Researcher: The site mixes exposed aromatic rings with charged side chains, so a binder has to cover greasy surface without stranding a charge. The target is dTDP-4-dehydrorhamnose 3,5-epimerase from Flavobacteriales.

Target sequence: MELPGIIEGGKHSDDRGNLFFNRNFDASEIKRIYFIENKDIHFVRGWTGHKIEQRWFTASHGSFIIKLVTLEDFEKSKKEPQIFEFELNSKKLDIIHIPKGYATAIQSKETDSKLLVMADYRLGEINDDYRYPLDYFENL

Starting minibinder, 72 residues: QPPPFHDLAPEAFVTMLRRMARRSSPEDRRQLERIARQAQRAARRSPREFEAVARRSARAVDRILDRYNQRQ

Predicted structure:
């Protein structure tokens, strides 16, 4: 199974201001984008996953903690699933790649945080949404 | 958009619903327990009947899940 990871971006500053860029990201797969804003820093959005669709997350504003668990670990009712955790800020256009077969939990670290989500399927194109209660894994 | 059928074995699905019910409002608890009983009975009859219950209940479970996660 493919592992999630950071696609590291960059920032250039000069007299005109800032250019945030990511030369390691190929946007040609992207067919859909949207923003997420959580209501506050205590809210956790999740677990939400896809078996076919991939997602890419970047913080346009503020910062986030993003946790990932495979959908397989939900289906096997694992007591202690492997959790991948990323901190994502808006300093240099870093992008988290979320391969197919993962569910995510999204939490803002500061007020006014905004998350850009990119996905490789159009809205409604496939029936591929999987959701679980946040407390599905009792030992977390 | 409503979620697709969860790919849980019947026992895991029933267990999930009953655990959610214990931490839900009285109204949501009654609905989750009803779905769990229907799913359990259907699973004893056949995999196809279980899948029909799970599919039929998916929208209701999704709406309860939205409320459930907000209580966390």
């Amino acid at each position: 199974m493919e592992l999630p990871g950071i696609i590291e971006g960059g920032k250039h500053s000069d007299d005109r201001g800032n250019l945030f860029f990511n030369r390691n990201f190929d946007a040609s797969e992207i067919k859909r984008i949207y923003f997420i804003e959580n209501k506050d820093i205590h809210f956790v959005r999740g677990w939400t996953g896809h078996k076919i669709e991939q997602r890419w997350f970047t913080a346009s504003h503020g910062s986030f903690i993003i946790k990932l668990v495979t959908l397989e670990d939900f289906e096997k009712s694992k007591k202690e699933p492997q959790i991948f955790e990323f901190e994502l800020n808006s300093k240099k256009l870093d992008i988290i790649h979320i391969p197919k077969g993962y569910a995510t939990a999204i939490q803002s670290k500061e007020t006014d945080s905004k998350l850009l989500v990119m996905a490789d399927y159009r809205l409604g194109e496939i029936n591929d949404d999987y959701r679980y209660p946040l407390d599905y894994f009792e030992n977390l | 958009q409503p979620p697709p059928f969860h790919d849980l074995a019947p026992e895991a699905f029933v267990t999930m619903l009953r655990r959610m019910a214990r931490r839900s409002s009285p109204e949501d608890r009654r609905q989750l327990e009803r779905i769990a009983r229907q799913a359990q009975r259907a699973a004893r009859r056949s995999p196809r009947e279980f899948e029909a219950v799970a599919r039929r209940s998916a929208r209701a479970v999704d709406r309860i899940l939205d409320r459930y996660n907000q209580r966390q």

Modeller: All the structures and outcomes here are computational predictions of the interface, not measurements. Each variant is compared with the template, the best design so far. Mutations are always in the binder.

Researcher: R23, in the binder's first helix, forms a salt bridge with the target's D135. How would you characterise R23Y?

Modeller: Neutral: predicted binding is about the same, and the template stays. Tyrosine finds no lasting contact, so this bridge seems dispensable, though a new contact between binder D7 and target Y130 may compensate.

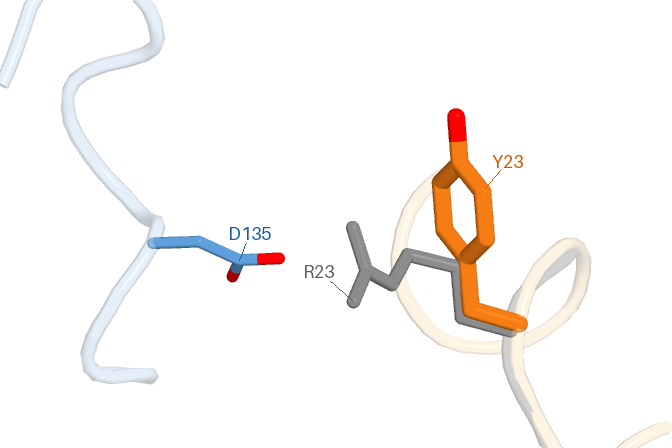
R23Y beside target D135, with the old side chain gray, the new one orange and target residues blue. The close-ups each come from a single predicted structure, whose polar contacts are dashed; only those that persist from model to model count as bonds in the text.

Researcher: N69, in the third helix, hydrogen-bonds to the backbone of target G46 and L134, while Q72 grazes target D135. What do you expect from N69Q+Q72R?

Modeller: It is expected to enhance binding and becomes the template. Q69 keeps the G46 bond and rests against L134, while R72 only brushes target K39. Binder Q1, P3 and A9 also gain contacts. Neither mutation can take sole credit.

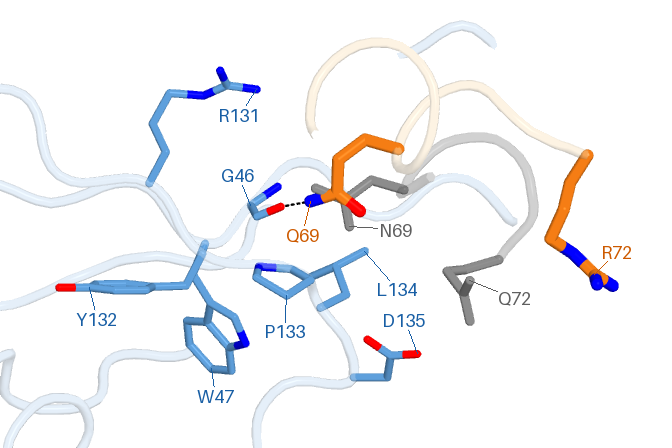
N69Q+Q72R near target G46, L134 and D135.

Researcher: A9, in the binder's N-terminal loop, shares a backbone hydrogen bond with target E75. Is complex formation favoured by A9P?

Modeller: Favoured, in the prediction, so P9 is carried forward. Its ring lies against E75, and binder D7 and L8 settle onto target Y130. D7 leaves both its salt bridge with target K51 and the like-charged E75. Proline restricts the backbone, which may hold the loop in a useful shape.

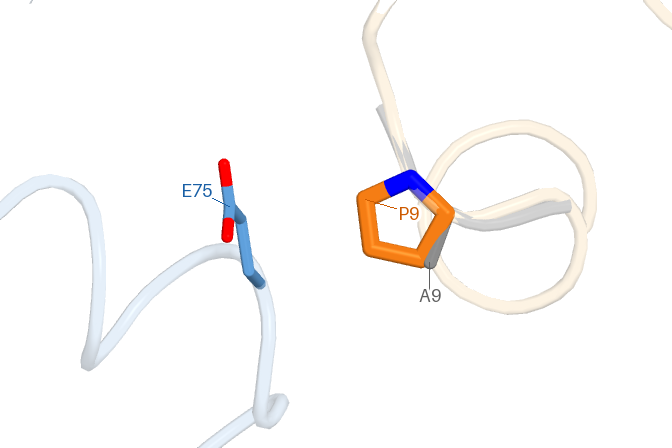
A9P beside target E75, with the old binder laid onto the new pose.

Researcher: Neighbouring L8 sits against target Y130 and Y132. Does L8W enhance binding?

Modeller: No, it greatly reduces predicted binding. Tryptophan touches both tyrosines and target R131, but binder D7 loses Y130. The broad, rigid ring probably crowds the loop.

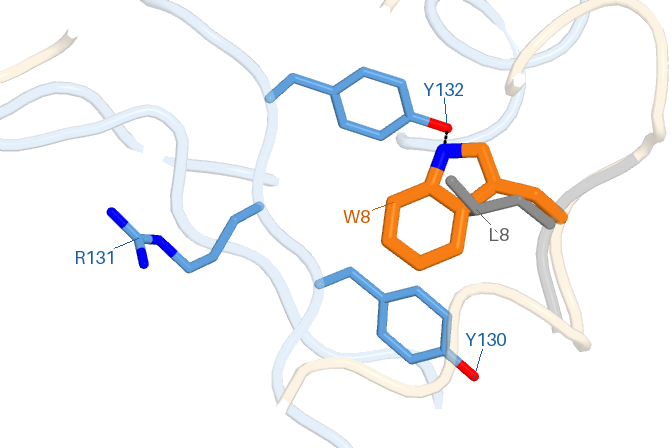
L8W among target Y130, R131 and Y132.

Researcher: H6 has no stable partner. R19, in the first helix, pairs with target E138 and hydrogen-bonds to the backbone of target Y136. Should H6L+R19V be avoided?

Modeller: Yes, predicted binding drops sharply. L6 skims target D129, and V19 touches target Y136 and N139. Valine can make neither of arginine's polar bonds, and binder R22 also loses a bridge to E138. That is a plausible cause, although H6L may contribute.

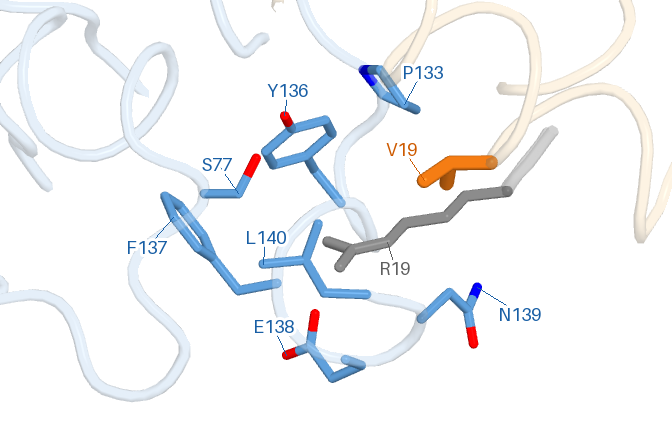
R19V near target Y136, E138 and N139.

Researcher: P2 grazes target N127, and P3 rests on target R131. What is the verdict on P2D+P3K?

Modeller: Much looser, as modelled. D2 has no settled partner, K3 only brushes N127, and binder Q1 and P4 lose contacts. Removing two prolines may slacken the loop without gaining a charge pair.

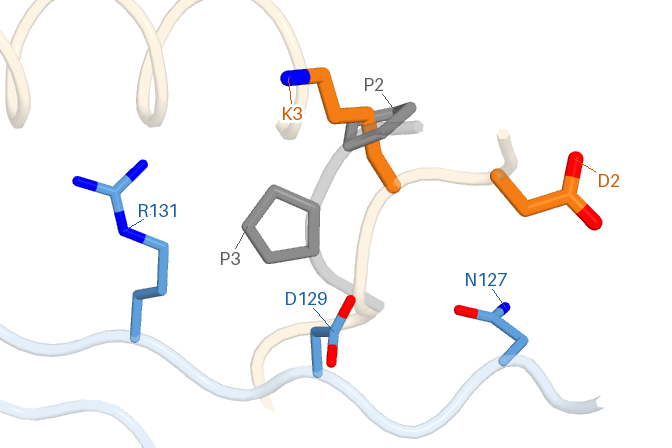
P2D+P3K near target N127, D129 and R131.

Researcher: Q69 bonds to the backbone of target G46 and leans on L134. What is the effect of reverting it with Q69N?

Modeller: Strongly unfavourable for predicted binding, so Q69 stays. Asparagine regains the backbone bond to L134, so local contacts don't explain the loss. Further away, binder Q1, P3 and P4 lose contacts, which suggests a change in how the whole binder sits.

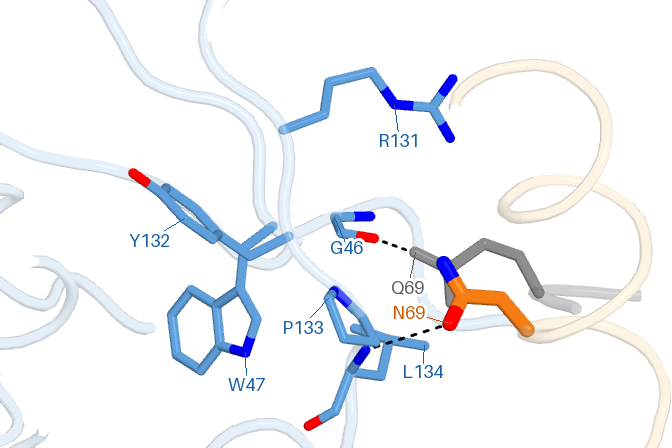
Q69N near target G46 and L134.

Researcher: Q1 lies against target N127, and R72 now skims target H42, V44 and L134. What should Q1R+R72Y do?

Modeller: It is expected to diminish binding greatly. R1 bridges to target D129, and Y72 lies on target L134 and D135, but binder P3, P4 and L8 lose contacts. The gains at the chain ends may come at the loop's expense.

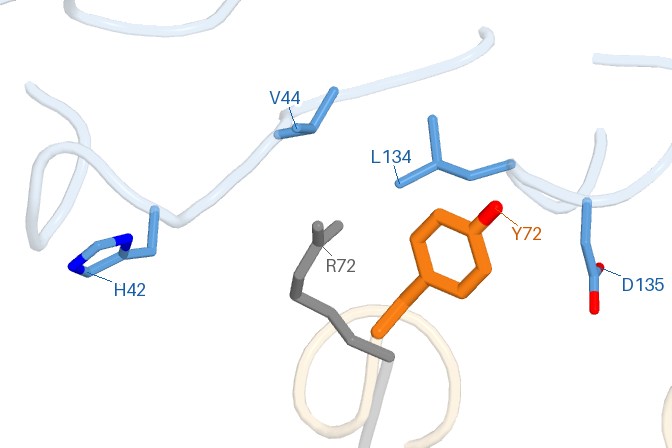
R72Y near target H42, V44, L134 and D135.

Researcher: Is the complex favoured by R72Y alone, replacing that same lightly touching arginine?

Modeller: Heavily disfavoured, by prediction. Y72 reaches target Y34 and makes a backbone hydrogen bond to target R45, while binder P3, D7 and R23 lose contacts. Tyrosine is therefore costly even without Q1R, perhaps because accommodating its ring shifts the binder.

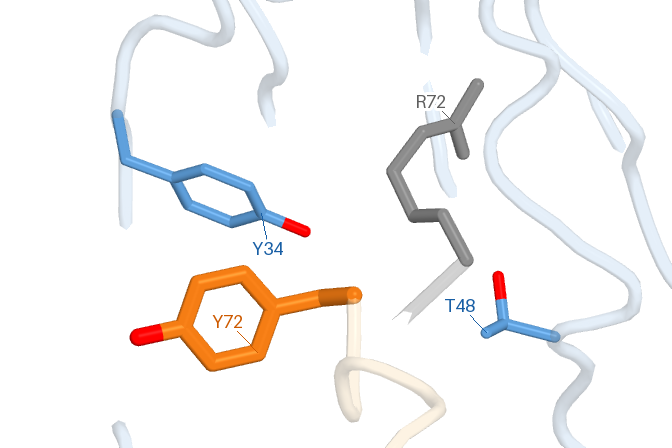
R72Y near target Y34 and T48, with the old binder laid onto the new pose.

Researcher: Back to L8, against target Y130 and Y132. Does L8R enhance binding?

Modeller: No, predicted binding is essentially unaltered, and leucine stays. Arginine keeps the Y132 contact and hydrogen-bonds to the backbone of target R131. Its slender, flexible chain may fit where tryptophan's ring is awkward.

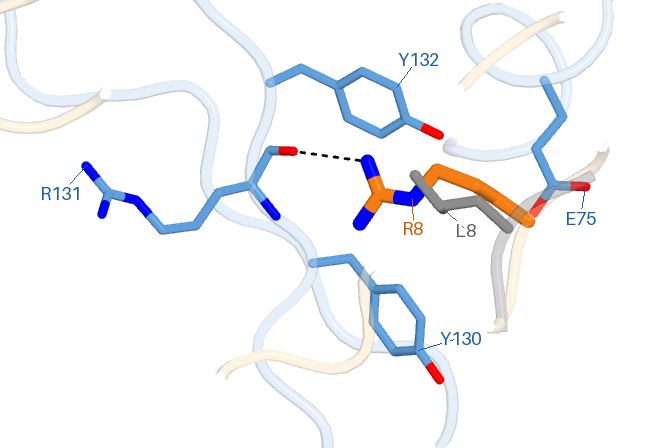
L8R near target E75, Y130, R131 and Y132.

Researcher: Q1 touches target N127, and M16 in the first helix covers target Y132, P133 and Y136. D62 and D66, in the third helix, both pair with target R131. Should Q1V+M16F+D62E+D66Q be avoided?

Modeller: Yes, predicted binding falls steeply, and the binder cannot be placed reliably, so there are no new contacts to read. A ring at 16 and changes to both partners of R131 could each be disruptive, but the four mutations can't be separated.

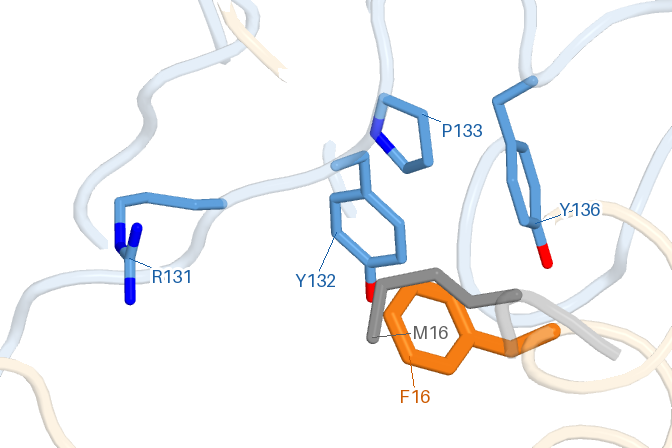
M16F near target Y132, P133 and Y136.

Researcher: P9 rests on target E75, and D62 bridges to R131. Is P9A+D62E tighter, looser or the same?

Modeller: Far looser in the model. A9 loses E75, and E62 hardly reaches R131 despite keeping its charge. Glutamate's extra carbon may misplace the carboxylate, but removing the helpful proline could also account for the loss.

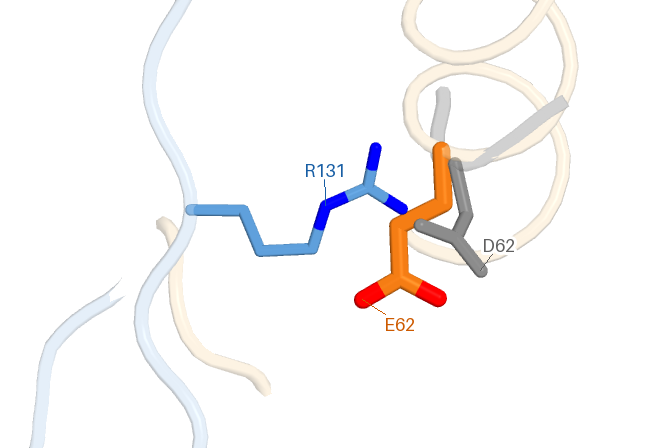
D62E beside target R131.

Researcher: How would you characterise D62L, alone at that salt bridge?

Modeller: Unfavourable: predicted binding suffers. Leucine still lies against target R131 but cannot pair with its charge, and binder Q1, P3 and L8 lose contacts. Simple contact appears to be no substitute for a well-placed carboxylate.

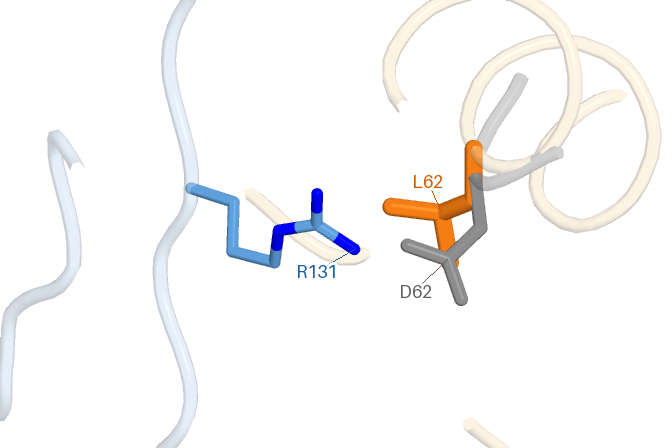
D62L beside target R131.

Researcher: P3 rests on target R131, H6 has no regular partner, Q69 bonds to target G46, and R72 grazes target H42, V44 and L134. What do you expect from P3N+H6Q+Q69N+R72Q?

Modeller: It is expected to enhance binding, and all four mutations enter the template. N3 brushes target N127 and D129, Q6 lies on target Y130, N69 bonds to the backbone of both G46 and L134, and Q72 has no lasting contact. Binder P4 and F5 now meet R131, with P4 making a backbone-to-backbone hydrogen bond. That reseated loop may explain the gain, though no single mutation is isolated. Q69N was costly alone, so its effect seems to depend on the rest of the binder.

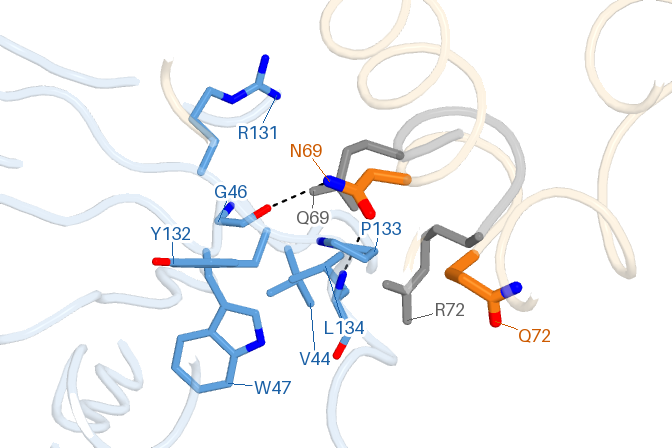
Q69N+R72Q near target V44, G46 and L134.

Researcher: M16 now covers target P133 and Y136. Does M16V favour the complex?

Modeller: No, it is predicted to disfavour it strongly. Valine touches the same residues, but binder P4 loses its bond to target R131, and P9 leaves target E75. A short, branched side chain probably fills this space less well and suits a helix less, letting the loop shift.

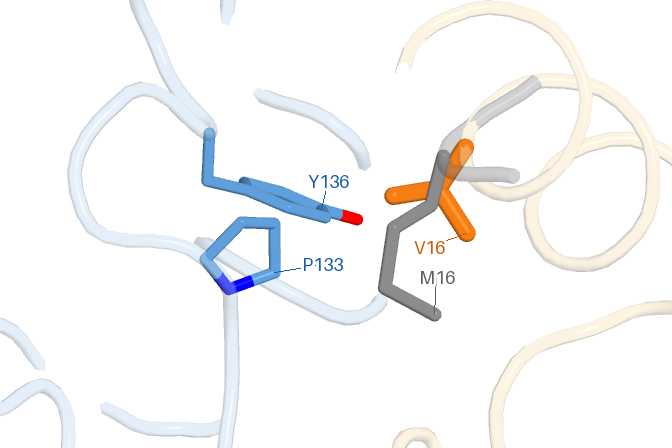
M16V against target P133 and Y136.

Researcher: N3 skims target N127 and D129, Q6 lies on Y130, P9 rests on E75, and binder R59, in the third helix, has no consistent target contact. Does N3A+Q6H+P9A+R59P enhance binding?

Modeller: No, modelled binding is greatly reduced. A3, A9 and P59 hold no contacts, H6 only grazes Y130, and binder P4 loses its hold on target Y130 and R131. The loop may have loosened, and proline could distort the helix, but their shares are unknown.

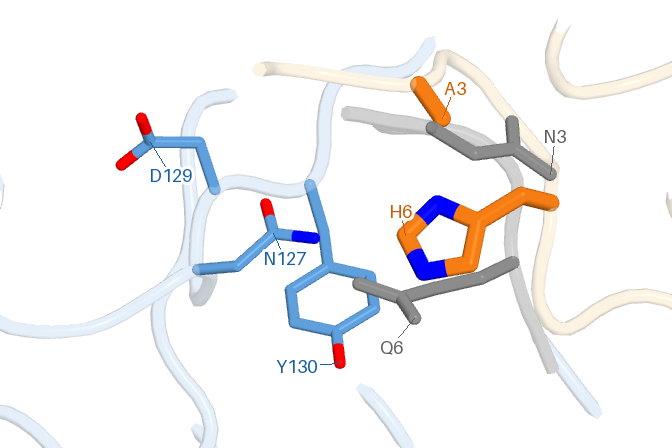
N3A+Q6H near target N127, D129 and Y130.

Researcher: Which design comes out best overall?

Modeller: The template produced by P3N+H6Q+Q69N+R72Q. It has a confidently modelled interface and is predicted to bind far better than the start. Positions 69 and 72 have reverted, so the net change is P3N+H6Q+A9P, all in the N-terminal loop.

Its sequence: QPNPFQDLPPEAFVTMLRRMARRSSPEDRRQLERIARQAQRAARRSPREFEAVARRSARAVDRILDRYNQRQ

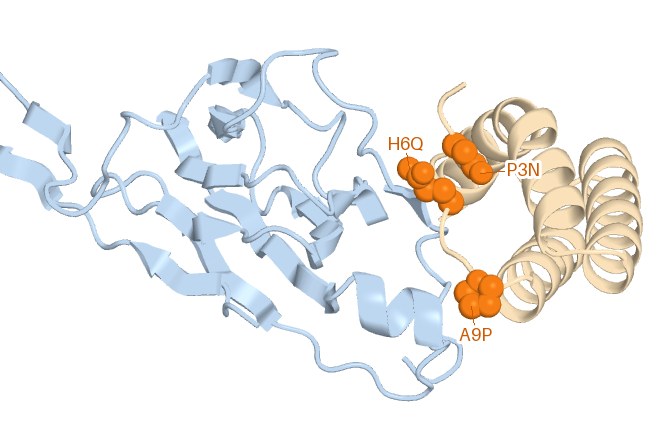
The whole final complex, with the target pale blue, the binder pale orange and side chains that differ from the start as orange spheres.

Researcher: What does this target want from a binder?

Modeller: The predictions favour a well-seated loop and two helices gathered around the target's stretch from Y130 to E138. In the binder's loop, P4, F5 and Q6 cover target Y130 and R131, D7 pairs with target K51, and proline at 9 rests on target E75. Position 8 takes leucine or arginine against target Y132.

On the helices, they favour a long, flexible hydrophobic side chain at 16, with M20, L65 and Y68 also surrounding target P133. Aspartates at 62 and 66 meet target R131, arginine at 19 meets target E138, and an amide at 69 bonds to the backbone of target G46, its best length depending on context. Of these, 20, 65 and 68 are never varied, and 19 and 66 change only alongside other mutations. Position 23 appears more forgiving.

The predictions argue against tryptophan at 8, valine at 16, leucine at 62 and, at least in the template where it was tried, tyrosine at 72. A new local contact is often a poor trade when the N-terminal loop loses its hold elsewhere.